# Substitutions in a minibinder against the sensor histidine kinase TmoS

The target is TmoS from *Calycomorphotria hydatis*, possibly one domain of the full protein: MVENTPKVLVIEDDPAFRSLLQVALRKEYRVFVAKEGSEGYYKALDTEPDLVVVDSKMPGWNGLETVKMFRSNPHLQHIPIVMLTGDLSRKTIVEAVRLGVKDYVVKTQFSQTAFKAKLHNLLEKYGRLTPATNSVQPEPHFGTEEHSVKEQAEVVVNELIDNWD

The starting binder has 89 residues and three helices: SKDKKALEKDLKDFDKLIKIFKSLKSEEGKAILARAIQLFNVAKVFYEDWDDDVVQLAKKVSREIKKLLKILAKMFKKQLREEAAEENN

## The site

The binder's second helix lies against a target helix bearing Ala16, Phe17, Ser19, Leu20 and Val23, and against the target loop from Lys107 to Phe110. Its first and third helices meet the target's C-terminal region, including Val157, Leu160 and Trp164. Another target loop, from Glu139 to Glu145, runs alongside the first and second helices.

All structures and effects here are computed rather than measured, and come from comparing predicted interfaces. Each trial makes one substitution in the working design, the best binder up to that point.

## Trial 1: Leu57→Lys

Leu57, in the binder's third helix, only grazes the target's Ser19. What Leu57→Lys does, basically, is boost predicted binding, and it enters the working design.

Lysine grazes the same serine, so the contacts do not explain the gain. Possibly a charged side chain suits this marginal position better than a hydrophobic one.

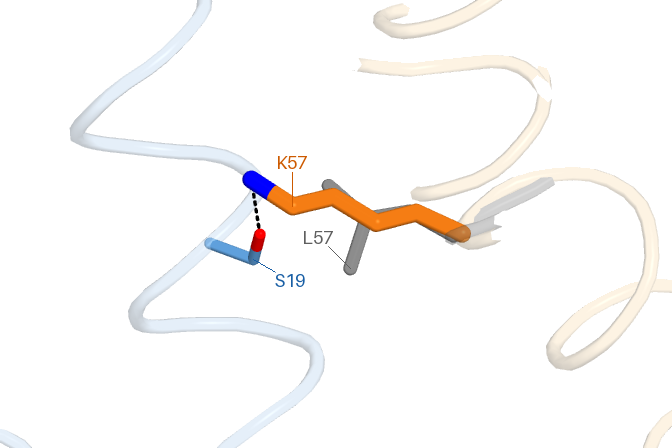
Leu57→Lys beside the target's Ser19, with the old side chain gray, the new one orange and target residues blue. Each close-up shows one of several predicted models, with close polar atoms joined by dashes; some don't hold up in repeat predictions, and the text doesn't count them.

## Trial 2: Phe46→Gln

Phe46, in the binder's second helix, rests against the target's Ser19 and Val23. The predicted consequence of Phe46→Gln for complex formation is a large loss, so phenylalanine stays.

The variant cannot be placed on the target with confidence. A flexible, polar glutamine is probably a poor replacement for a broad ring covering the helix surface.

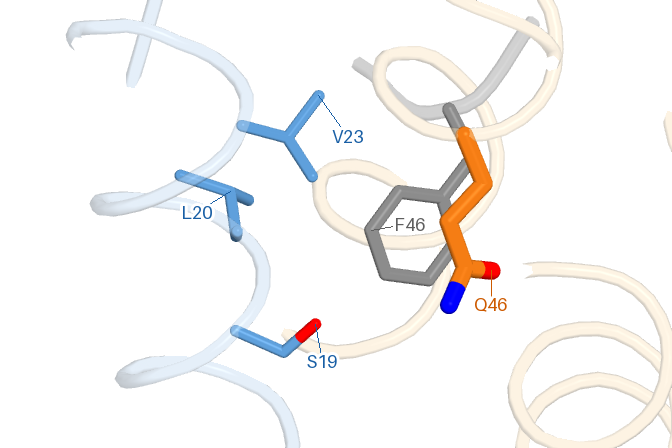
Phe46→Gln with the target's Ser19, Leu20 and Val23.

## Trial 3: Ala34→Asn

Ala34, in the binder's second helix, just brushes the target's Thr108. Swapping in asparagine is expected to leave an about equally good binder, and alanine is kept.

Asparagine makes fuller contact with Thr108, but touching more of the target evidently need not improve a design.

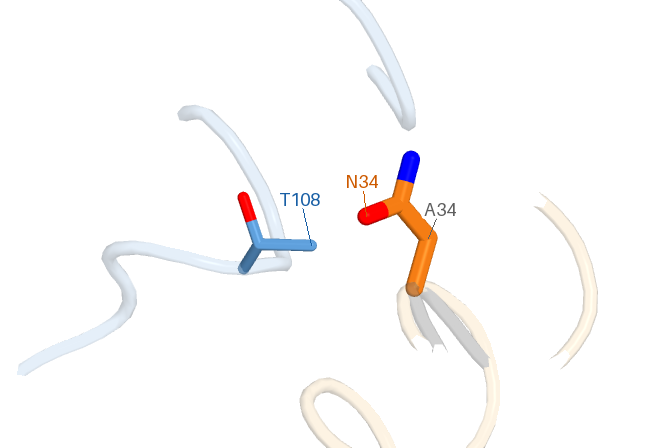
Ala34→Asn next to the target's Thr108.

## Trial 4: Asn41→Glu

Asn41, in the binder's second helix, hydrogen-bonds to the backbone of the target's Lys107 and Thr108 and leans on Phe110. What Asn41→Glu does is sharply reduce predicted binding, and it is dropped.

Glutamate still meets Phe110, but the hydrogen bonds disappear. An amide can both donate and accept them, whereas a carboxylate only accepts. That difference, along with the extra length and charge, probably spoils the fit to the loop.

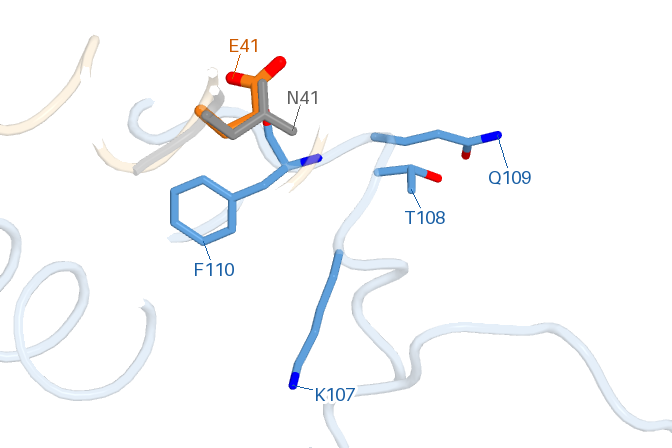
Asn41→Glu at the target loop from Lys107 to Phe110.

## Trial 5: Lys16→Arg

The binder's Lys16, in the first helix, lies against the target's Leu160. For modelled complex formation, Lys16→Arg makes no real difference, so lysine remains.

Arginine only skims the target's Val156 and Leu160, and the binder's Lys70 loses contact with the target's Ile161. These contacts seem to matter little.

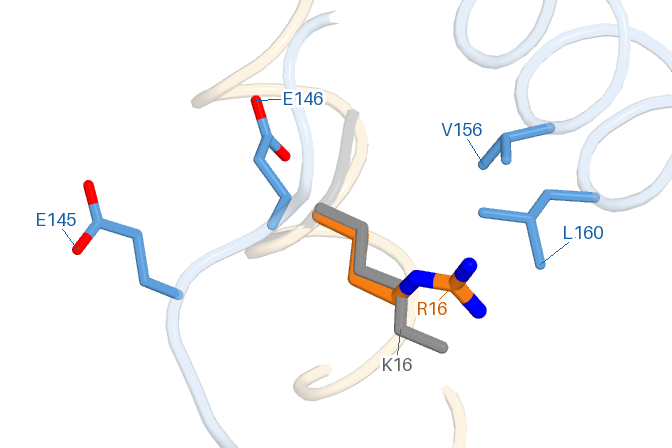
Lys16→Arg near the target's Glu145, Glu146, Val156 and Leu160.

## Trial 6: Phe14→Tyr

The binder's Phe14, also in the first helix, contacts the target's Trp164. Swapping in tyrosine leaves predicted affinity about the same, and the working design is unchanged.

Tyrosine keeps the tryptophan contact, while the binder's Lys70 again parts from the target's Ile161. The shared ring presumably does the work, with the hydroxyl adding little.

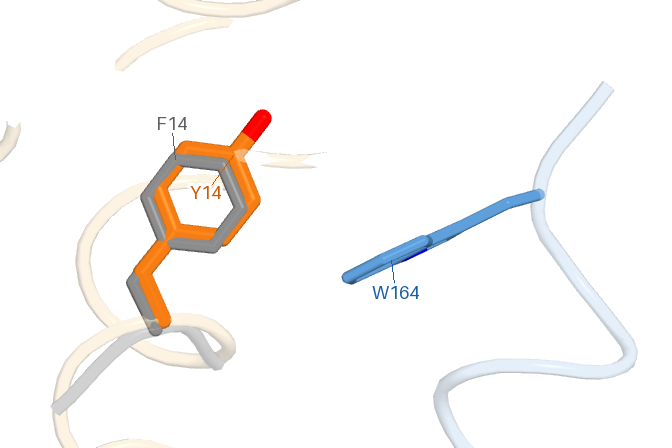
Phe14→Tyr beside the target's Trp164.

## Trial 7: Leu69→Phe

Leu69 meets the same target tryptophan from the binder's third helix. Basically, Leu69→Phe leaves predicted binding as it was, and is not carried forward.

Phenylalanine also sits against Trp164, and the binder's Leu80 loses contact with the target's Lys150. Either hydrophobic side chain appears adequate here.

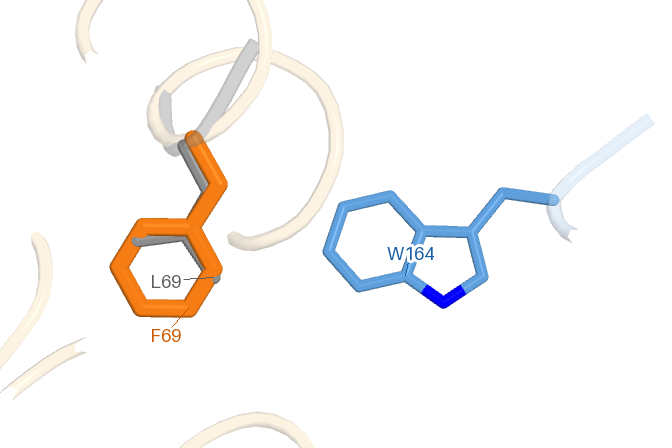
Leu69→Phe beside the target's Trp164.

## Trial 8: Phe46→Val

This trial returns to the binder's Phe46, which covers the target's Ser19 and Val23. The computed effect of Phe46→Val on complex formation is a large loss, and phenylalanine is retained.

As with glutamine, no reliable bound arrangement emerges. Valine is hydrophobic, so hydrophobicity alone is insufficient. Together, the variants suggest that the ring's size and shape matter.

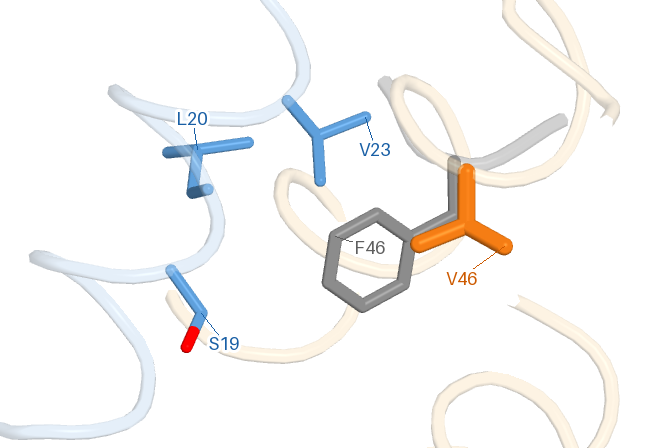
Phe46→Val with the target's Ser19, Leu20 and Val23.

## Trial 9: Asp49→Asn

Asp49, in the loop after the binder's second helix, touches the target's Val23 and lies near the target's Glu139, another negative charge. Swapping in asparagine gives a binder predicted to be stronger, and this becomes the working design.

Asparagine keeps the Val23 contact and adds a hydrogen bond to the target's Gln112. The amide preserves aspartate's shape while removing its charge. Relieved repulsion and the new bond may both contribute, and this trial cannot separate them.

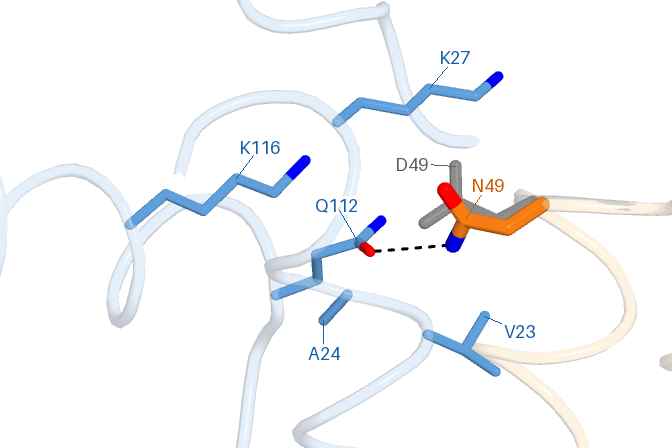
Asp49→Asn among the target's Val23, Ala24, Lys27, Gln112 and Lys116.

## Trial 10: Gln38→Arg

Gln38, in the binder's second helix, sits against the target's Lys107 and Thr108. What Gln38→Arg does is reduce predicted binding, so glutamine stays.

Arginine touches the same residues, and the binder's Asp15 gains contact with the target's Phe142, so lost contacts are not the explanation. A bulkier, positive side chain may be unwelcome beside Lys107.

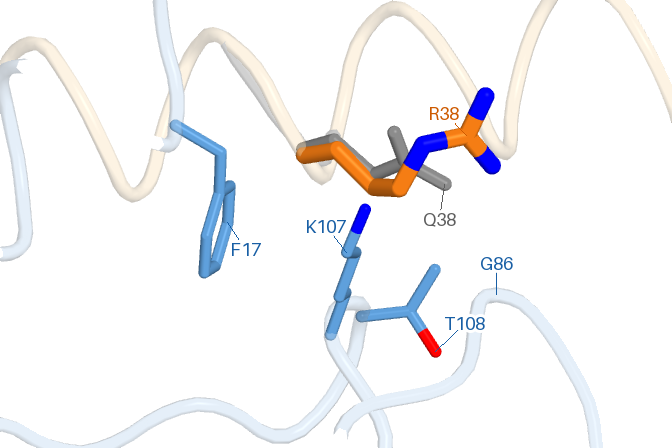
Gln38→Arg with the target's Phe17, Gly86, Lys107 and Thr108.

## Trial 11: Lys19→Asn

In the working design, the binder's Lys19, in the first helix, makes only glancing contact with the target's Glu145. Lys19→Asn has essentially no consequence for predicted complex formation and is set aside.

Asparagine settles against the target's Thr144. Elsewhere, the binder's Asp15 gains contact with the target's Phe142, while its Lys77 loses contact with the target's Glu154. These shifts may be minor or may cancel.

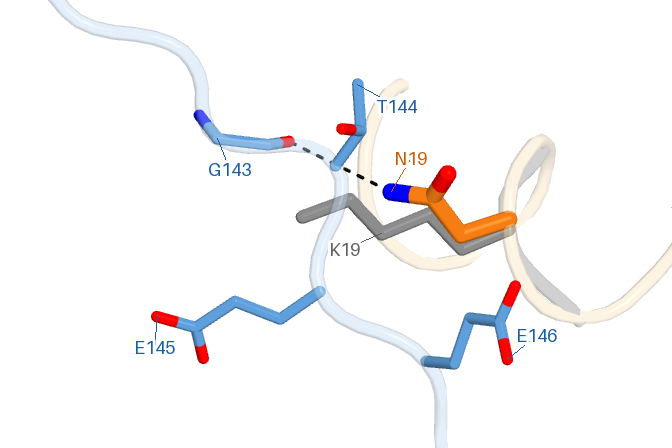
Lys19→Asn along the target loop from Gly143 to Glu146.

## Trial 12: Lys19→Glu

Here the binder's Lys19, at the fringe of the target's Glu145, has its charge reversed. Swapping in glutamate should leave an about equally good binder, according to the prediction, and lysine is kept.

Glutamate makes no persistent target contact. Since positive, neutral and negative residues fare alike, this position probably contributes little.

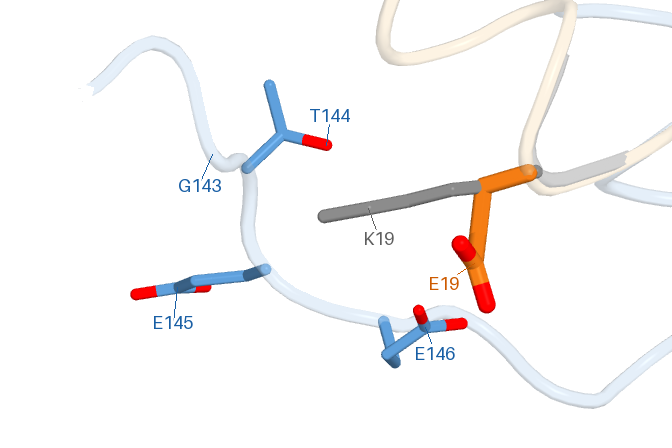
Lys19→Glu along the target loop from Gly143 to Glu146.

## Trial 13: Asp13→Glu

Asp13, in the binder's first helix, touches the target's Leu160. What Asp13→Glu does, basically, is leave modelled binding where it was, so it is not adopted.

The longer glutamate keeps that contact and hydrogen-bonds to the target's Trp164. Such a bond may gain little if it merely replaces bonds to water.

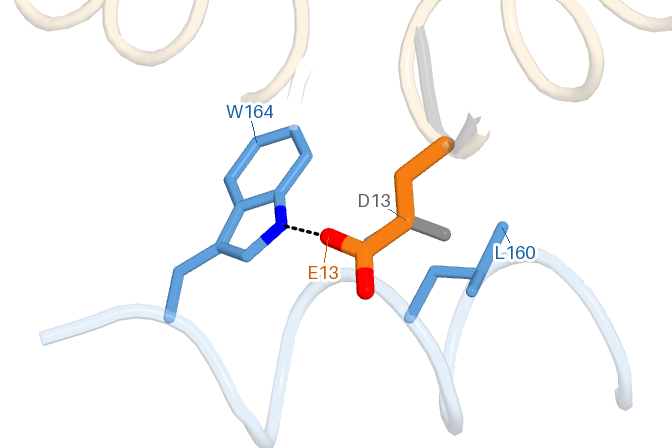
Asp13→Glu with the target's Leu160 and Trp164.

## Trial 14: Asp15→Glu

Asp15, in the binder's first helix, lightly touches the target's Phe142 and Gly143 in the working design. For predicted complex formation, Asp15→Glu makes no appreciable difference, and aspartate remains.

Glutamate lies against Phe142 and hydrogen-bonds to the Gly143 backbone, while the binder's Lys77 loses contact with the target's Glu154. The loop may be too mobile to reward the extra contact.

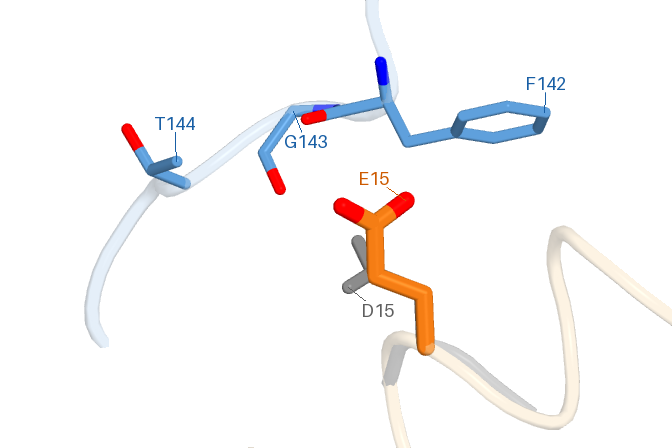
Asp15→Glu beside the target's Phe142, Gly143 and Thr144.

## Trial 15: Val42→Tyr

Val42, in the binder's second helix, nestles among the target's Ala16, Phe17 and Leu20. Swapping in tyrosine leaves a binder predicted to be far weaker, so valine stays.

The position of this variant on the target is too uncertain to interpret. Most likely the large ring cannot fit the space that valine fills.

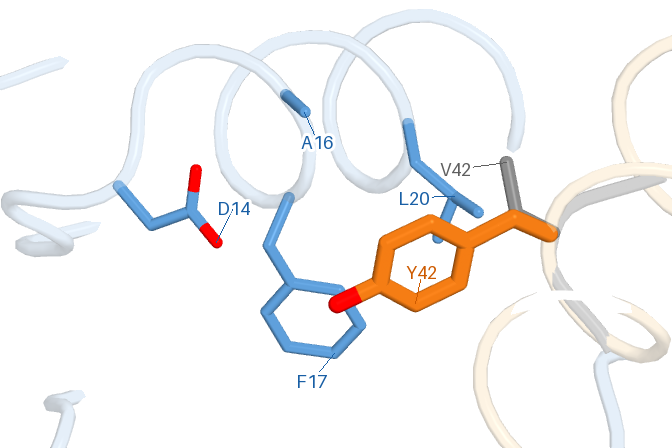
Val42→Tyr with the target's Asp14, Ala16, Phe17 and Leu20.

## The final design

The best design carries Leu57→Lys and Asp49→Asn. Its interface is modelled with confidence, and it is predicted to bind far better than the starting design.

Its sequence is: SKDKKALEKDLKDFDKLIKIFKSLKSEEGKAILARAIQLFNVAKVFYENWDDDVVQKAKKVSREIKKLLKILAKMFKKQLREEAAEENN

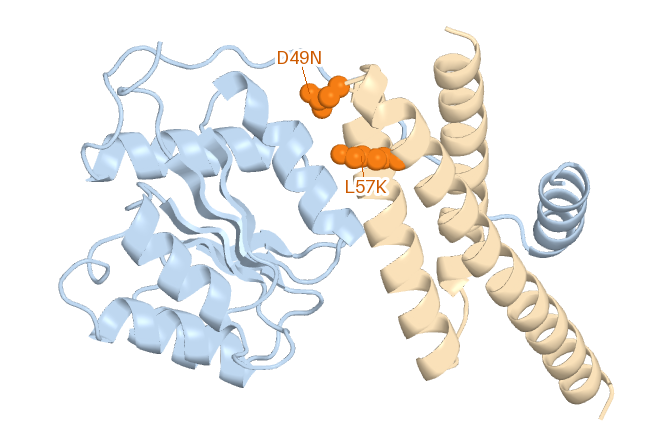
The final complex, with the target pale blue, the binder pale orange and the side chains of Leu57→Lys and Asp49→Asn as orange spheres.

## What this target wants

The predictions place the most sensitive positions on the binder's second helix. They favor an amide at 41 that bonds to the backbone of the target's Lys107 and Thr108, a compact hydrophobic residue at 42 against the target's Ala16, Phe17 and Leu20, and a large ring at 46 over the target's Ser19 and Val23. Nearby, they prefer neutral asparagine to aspartate at 49 and, for less clear reasons, lysine to leucine at 57.

The binder's Leu17, Ile20, Phe21 and Phe76 supply hydrophobic contacts around the target's Val157, though none was varied. Against the target's Trp164, binder position 14 tolerates phenylalanine or tyrosine, and 69 leucine or phenylalanine. The polar substitutions tried at binder positions 13, 15, 16, 19 and 34 make little predicted difference, even when they add contacts.

The predictions argue against glutamate at 41, tyrosine-sized bulk at 42, smaller replacements for the ring at 46, and arginine at 38 beside the target's Lys107.